Q: The target is the gastropod Rho-related GTP-binding protein RhoJ, possibly just one domain of it: MEVKQKYSLFNVSRIILPLNVGGQDFIISLFDTAGQSDFENLRAYTYKESEVLVLCFSVCDRESFSSVVNQWLPEIKRHTKRRRPVLLVGTQTDMRRGADGEVSPEEGEAMAKLINADCYIECSAKTRKGLKEVFHHVVFSALKFRKRKVNIIGRFFSR

The starting design is a 64-residue minibinder: MSEEEVFDKVFAALPKVDMMLFKFEKKDGVVYAKVGVVSKEPLSKEEKENIKQFTKFKAHEVLN

A model of the two together, with the target as the first chain:
């Protein structure tokens, strides 16, 4: 067993490149999603080690929006004993035209409430709107998750 | 490369991304960010590198 398993987000056969900017290691896990139910077990290792999950959908692709509830959340729930904080992110907001089938901001907010996401953020790579907010909330939710985890463990073991 | 350029390149990949998964670790005073990406299509080498650079920037900026 190699250094990759030591970091526990290394669920795939891809090489993990250690990058040292302040000593940080980066892990990119790529999943082949084309009809491959077997890849769920690979994703499961990543879920178990994660502190925050960012669920993305395109505001121009209602199928991606439906997949949050119908595919991704059920899969995450099957593989984690303790719920991880979730952020919901609607992407490609610069592409909205008011067309039928687009996901409105109100629908995104309602979905976030329904799934108990920590927040709903809309973003666009073209306008740069929302990008910093996503990362700030990731850090904030990770800190909250650690506090809840410590409280539960500390109370249970009373040490 | 400026923080602005890094953001632009990272978020160009977002239409392909279904999920990002984050874990932060601190060892010897240094903060580590580990990022998993689940995507509809394989990410290009450039897209993967941009995601790596973005997480370096934001982990350093926010946690300091």
């Amino acid at each position: 067993m190699e250094v990759k398993q030591k970091y526990s987000l290394f669920n795939v056969s891809r090489i993990i490149l250690p990058l040292n900017v302040g000593g940080q290691d980066f892990i990119i896990s790529l999943f082949d999603t084309a009809g491959q139910s077997d890849f769920e077990n690979l994703r499961a290792y990543t879920y178990k080690e994660s502190e925050v999950l960012v669920l993305c959908f395109s505001v121009c692709d209602r199928e991606s929006f439906s997949s949050v509830v119908n595919q991704w959340l059920p899969e995450i729930k099957r593989h984690t004993k303790r719920r991880r904080p979730v952020l919901l992110v609607g992407t490609q907001t610069d592409m909205r035209r008011g067309a039928d089938g687009e996901v409105s901001p109100e629908e995104g907010e309602a979905m976030a409430k329904l799934i108990n996401a920590d927040c709903y953020i809309e973003c666009s790579a073209k306008t740069r709107k929302g990008l910093k907010e996503v990362f700030h909330h990731v850090v904030f939710s990770a800190l909250k998750f650690r506090k809840r985890k410590v409280n539960i463990i500390g109370r249970f073991f009373s040490r | 490369m400026s923080e602005e350029e890094v953001f632009d390149k990272v978020f160009a990949a977002l239409p392909k991304v279904d999920m990002m998964l984050f874990k932060f670790e601190k060892k010897d005073g240094v903060v580590y960010a580990k990022v998993g990406v689940v995507s509809k299509e394989p990410l290009s080498k450039e897209e993967k590198e941009n995601i790596k650079q973005f997480t370096k920037f934001k982990a350093h900026e926010v946690l300091n």

Where does it sit?

A: All structures and outcomes here are computed, not measured. The binder's first helix lies against target Arg128 and Leu131. Its first strand pairs with the target backbone from Glu51 to Cys56, its second strand reaches Gln24 and Trp72, and its second helix meets Ile28, Leu30 and Phe135. Each trial is compared with the best design so far, the reference.

Q: Binder Lys34, in the second strand, has no steady target contact. What does K34T do?

A: Predicted affinity is about the same, so the start remains the reference. Thr34 touches target Ser29 and Phe31, apparently to little effect.

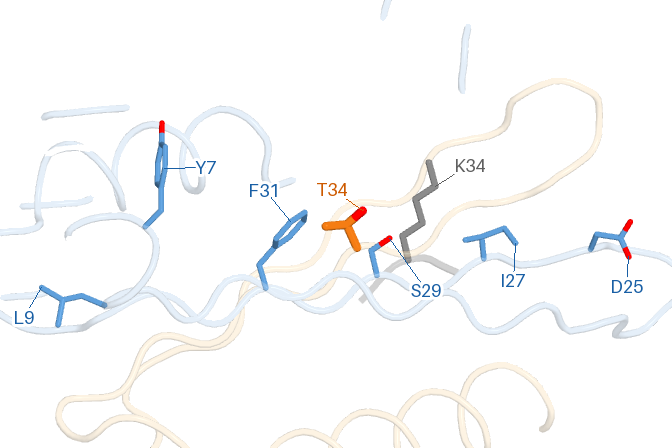
K34T near target Ser29 and Phe31, with the old side chain gray, the new one orange and target residues blue. Throughout, dashed lines are the polar contacts of just the one model drawn; the discussion ignores those that don't recur across predictions.

Q: Binder Phe11, in the first helix, touches target Cys123, Ala125 and Leu131, while Lys52, in the second, touches Ile28. What about F11L+K52M?

A: It is predicted to bind more tightly and becomes the reference. Leu11 adds target Ser124 and Arg128, and Met52 spreads across Ile15, Ile28, Ser29 and Leu30. Methionine probably suits that largely nonpolar patch better than lysine, though this trial cannot separate the replacements.

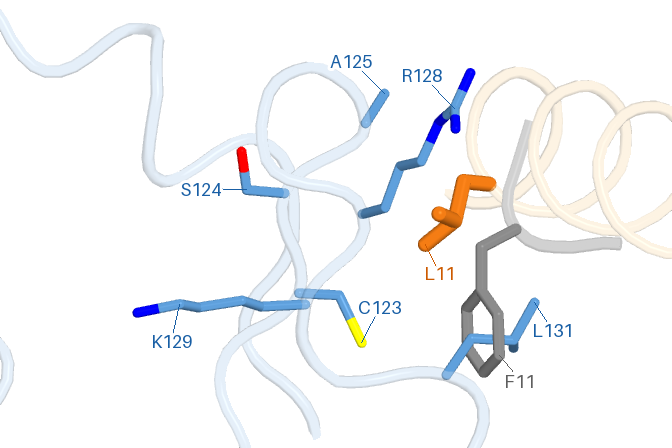
F11L beside target Cys123, Ala125, Arg128 and Leu131.

Q: In the first strand, binder Asp18 pairs with the backbone of target Cys56 and rests against Trp72. How does D18E fare?

A: It scores level with the reference and is not kept. Glu18 has the same partners, and a backbone hydrogen bond presumably gains nothing from a longer side chain.

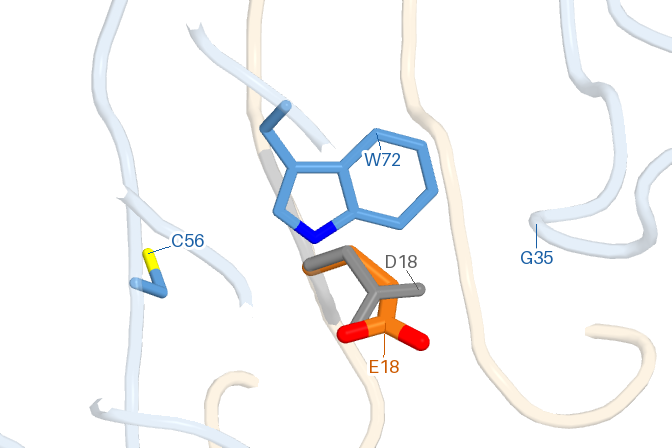
D18E with target Gly35, Cys56 and Trp72.

Q: Binder Val38, in the second strand, meets target Thr33, Arg43 and Trp72. And V38I?

A: Predicted affinity hardly moves, so valine stays. Ile38 also reaches target Tyr47, but one extra methyl group seems to add little.

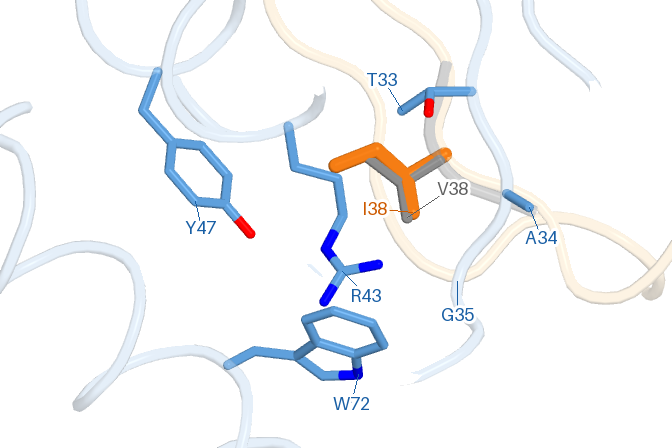
V38I among target Thr33, Arg43, Tyr47 and Trp72.

Q: Binder Met52 covers target Ile15, Ile28, Ser29 and Leu30. What happens with M52D?

A: Predicted affinity falls, and methionine stays. Asp52 retains only Leu30, and binder Ser39 loses its backbone pairing with target Thr33. A short, charged side chain probably covers this patch poorly and is costly to strip of water.

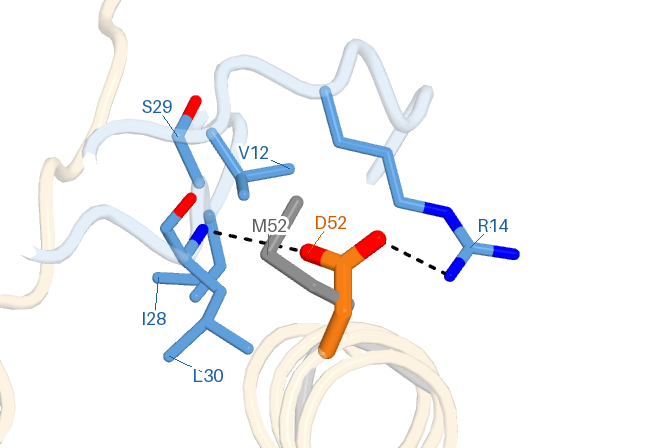
M52D near target Ile28, Ser29 and Leu30, with the old binder overlaid on the new pose.

Q: Binder Pro15, in the first helix, touches target Gln92. Binder Phe22, in the first strand, pairs with target Glu51 and Val52 and contacts Val54 and Val138. What of P15S+F22V?

A: It scores below the reference and is dropped. Ser15 still meets Gln92, and Val22 keeps the backbone pairing and Val138 but loses Val54. Removing the ring may leave a hydrophobic gap, although the proline replacement could also contribute.

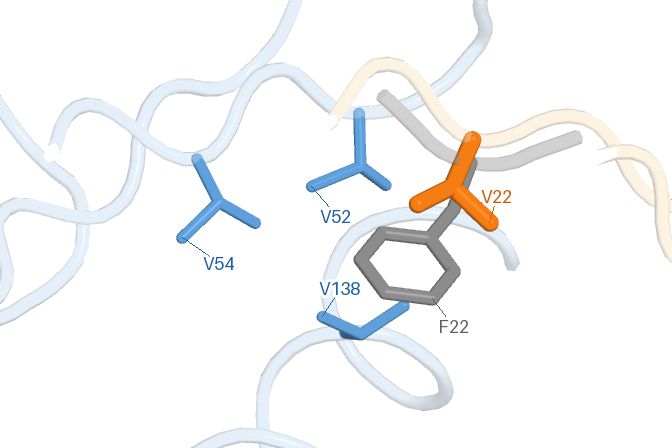
F22V with target Val52, Val54 and Val138.

Q: Binder Phe7, in the first helix, lies against target Leu131 and Lys132. How does F7Q compare?

A: It is superior by the score and becomes the reference. Gln7 keeps both neighbours and hydrogen-bonds to the backbone of target Arg128, which a phenyl ring cannot do. That may explain the gain, along with a new hydrogen bond between binder Glu61 and target His136.

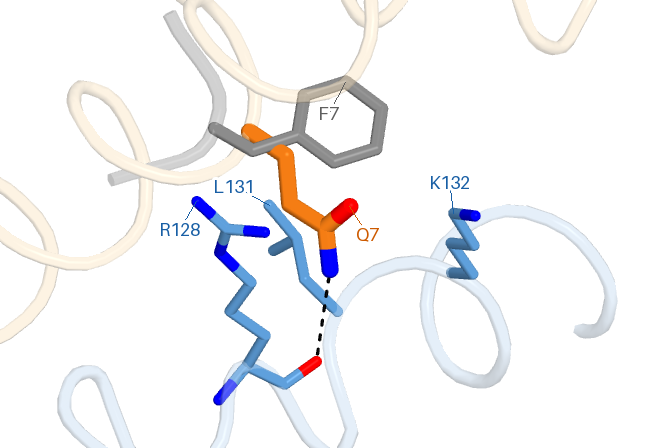
F7Q beside target Arg128, Leu131 and Lys132.

Q: Binder Leu43, in a loop, only grazes target Asp32. What does L43R do?

A: It is predicted to bind far more weakly and is rejected. Arg43 forms a salt bridge with Asp32, but the binder shifts, and target Arg128 loses its salt bridge with binder Glu4 and its hydrogen bond with Gln7. The new charge pair seems to come at the expense of the wider fit.

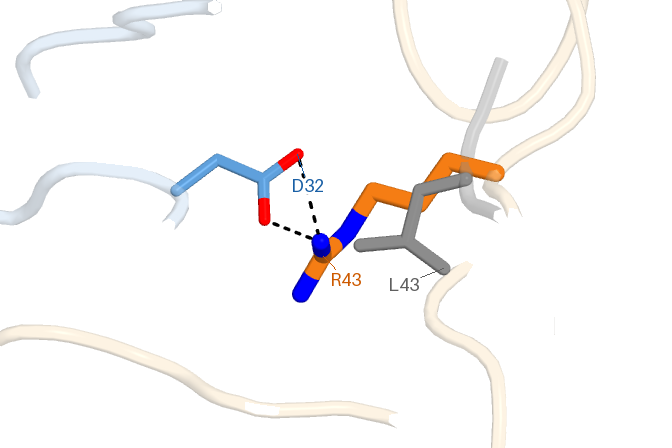
L43R and target Asp32, with the old binder overlaid on the new pose.

Q: Binder Leu14, in the first helix, contacts target Thr91 and Cys123. And L14S?

A: It is inferior by the score, so leucine stays. Ser14 reaches only Thr91, suggesting that a small polar side chain cannot fill the space leucine occupies.

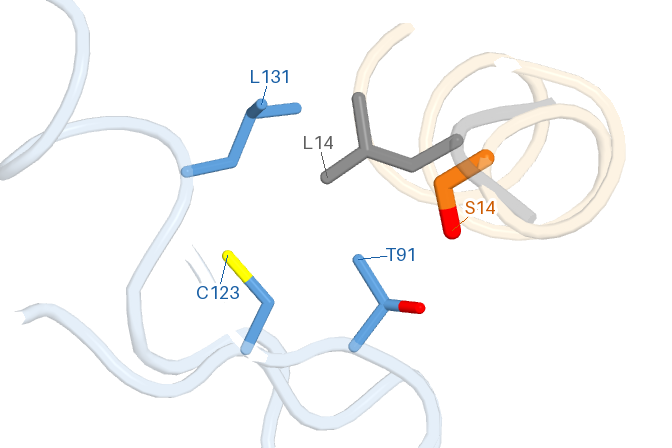
L14S with target Thr91, Cys123 and Leu131.

Q: In the second helix, binder Lys48 hydrogen-bonds to target Ser13 and touches Ile15, Leu30 and Asp32. What about K48W?

A: The score is essentially unchanged, and lysine stays. Trp48 keeps Leu30 and Asp32 but loses the other partners. The contacts do not explain why those losses cost so little.

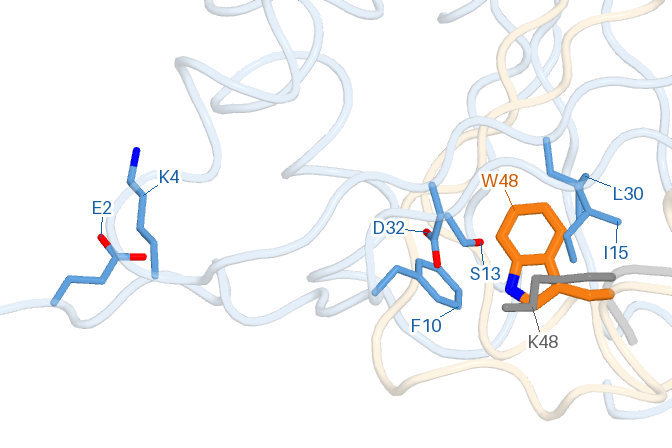
K48W near target Ser13, Ile15, Leu30 and Asp32.

Q: Binder Leu11 meets target Cys123, Ser124, Ala125, Arg128 and Leu131. What if L11F restores the original residue?

A: Predicted affinity holds steady, and the reference keeps leucine. Phe11 touches the same residues. This suggests that K52M supplied the gain in F11L+K52M, although the comparison now includes Gln7.

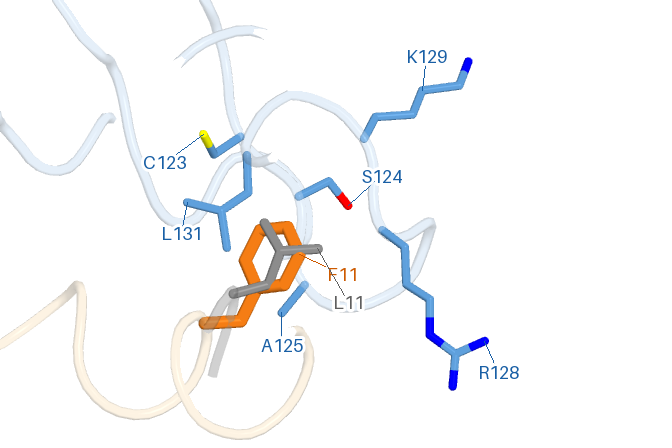
L11F beside target Cys123, Ala125, Arg128 and Leu131.

Q: With Leu11 on that same patch, and binder Val30 in the second strand touching target Asp25 and Ile27, how does L11I+V30L fare?

A: It roughly ties with the reference and is set aside. Ile11 loses target Cys123 and Ser124, and Leu30 keeps only Asp25. Position 11 appears to accept several hydrophobic shapes.

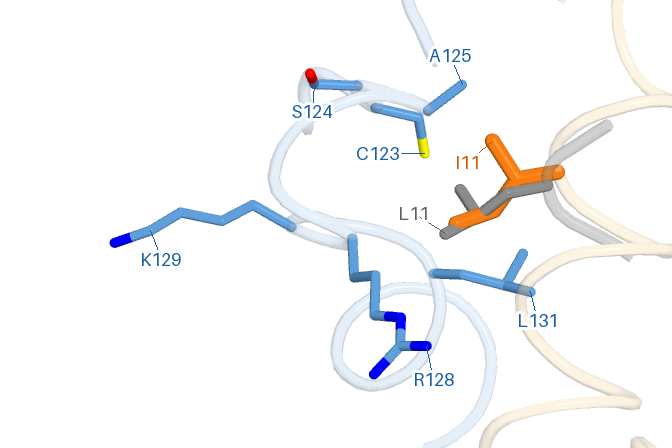
L11I beside target Ala125, Arg128 and Leu131.

Q: Binder Asp18 meets target Cys56 and Trp72. On the same strand, Phe24 touches target Val138, Val139 and Ala142, with a backbone hydrogen bond to Glu51. What follows from D18I+F24L?

A: Predicted binding is much the same, so neither is kept. Ile18 preserves its contacts. Leu24 trades target Val138 for Leu143, and its backbone bonds to Arg146 instead. Leucine probably serves this nonpolar surface about as well as the ring.

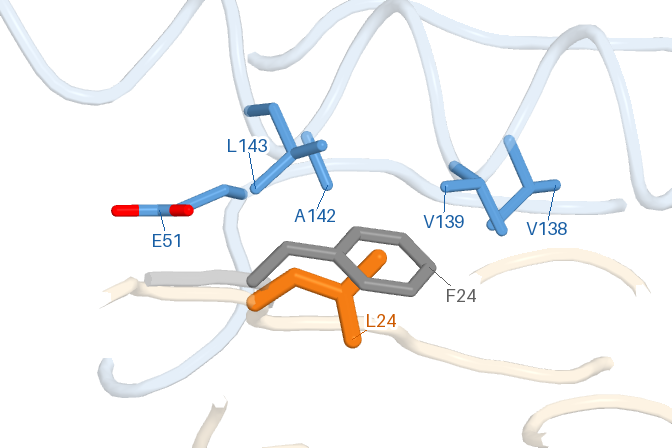
F24L with target Glu51, Val138, Val139, Ala142 and Leu143.

Q: Binder Lys56, in the second helix, lies among target Leu19, Val21, Phe26 and Ile28. What does K56A do?

A: Predicted affinity rises, making this the reference. Ala56 touches only Phe26 and Ile28, while binder Gln53 now reaches target Leu19 and binder Met52 reaches Ile16. Removing a long, charged side chain from hydrophobic surroundings likely lets the helix settle better.

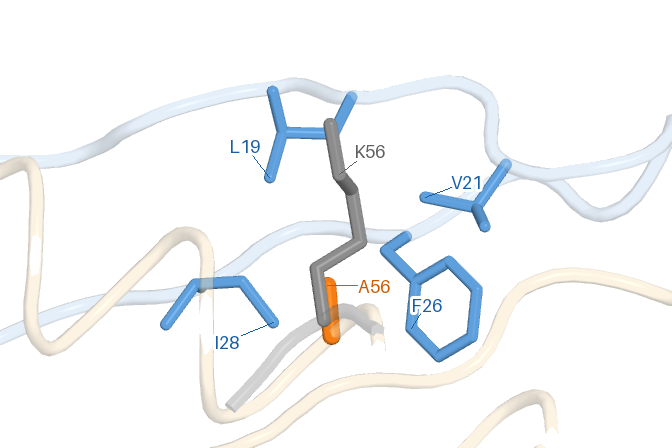
K56A among target Leu19, Val21, Phe26 and Ile28.

Q: In the first strand, binder Leu21 contacts target Thr46, Tyr47, Ser50 and Leu53. Binder Phe24 touches target Val138, Val139 and Ala142, its backbone now bonding to Arg146. And L21M+F24V?

A: It scores on a par with the reference, which stands. Met21 keeps the same partners. Val24 touches target Ala142 and Leu143 and bonds through its backbone to Glu51, while binder Glu25 gains a salt bridge with Arg146. Gains and losses may cancel.

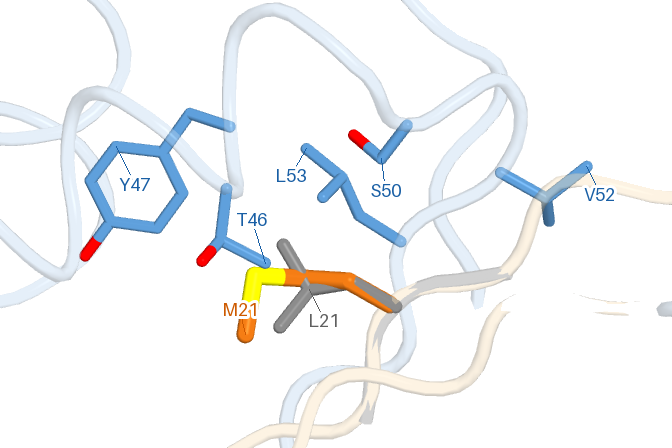
L21M with target Thr46, Tyr47, Ser50 and Leu53.

Q: Binder Asp18 still pairs with target Cys56 and touches Trp72. What about D18W?

A: There is no clear change in predicted affinity, so aspartate stays. Trp18 keeps both contacts and adds target Ser64. Every residue tried here preserves the backbone bond, which probably matters more than the side chain.

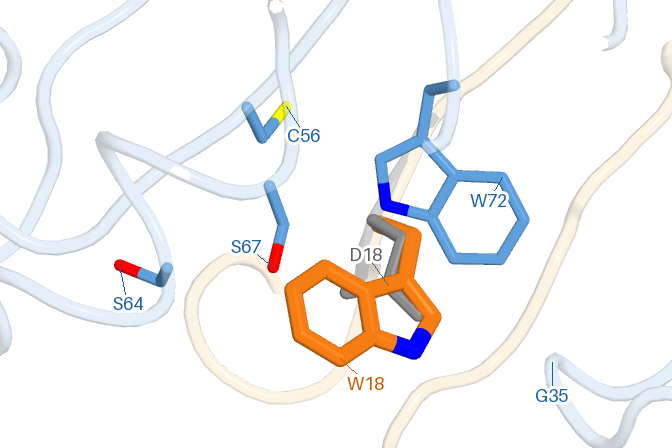
D18W near target Cys56, Ser64 and Trp72.

Q: Which design is best overall?

A: The one carrying F7Q+F11L+K52M+K56A, which scores far above the start and has a confidently predicted interface: MSEEEVQDKVLAALPKVDMMLFKFEKKDGVVYAKVGVVSKEPLSKEEKENIMQFTAFKAHEVLN

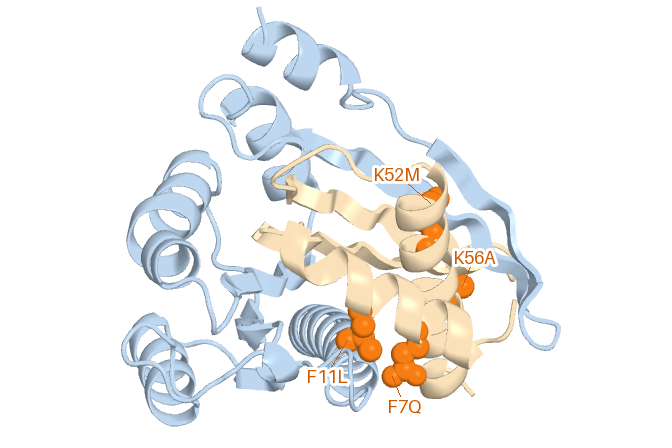
The final complex, with the target pale blue, the binder pale orange and the side chains of F7Q+F11L+K52M+K56A as orange spheres.

Q: What does this target want from a binder?

A: The predictions favor two binder strands paired with the target backbone, one along Glu51 to Cys56 and the other along Asp25 to Gly35, with helices covering nearby nonpolar surfaces. Around target Ile28, they favor uncharged side chains of suitable size: a long methionine at binder position 52 and a small alanine at 56. In the first helix, they favor a hydrogen-bonding glutamine at 7 and a hydrophobic leucine at 14. Binder Pro15 and Phe22 are worth keeping, though their contributions are not separated.

Binder position 11 accepts different hydrophobic residues, as 21 and 24 appear to, and 18 tolerates very different side chains. Extra contacts at 34 and 38 bring no predicted gain. The predictions argue against charge at 52 or 56, a small polar residue at 14, and arginine at 43, where a new salt bridge comes with a shifted binder and much weaker predicted binding.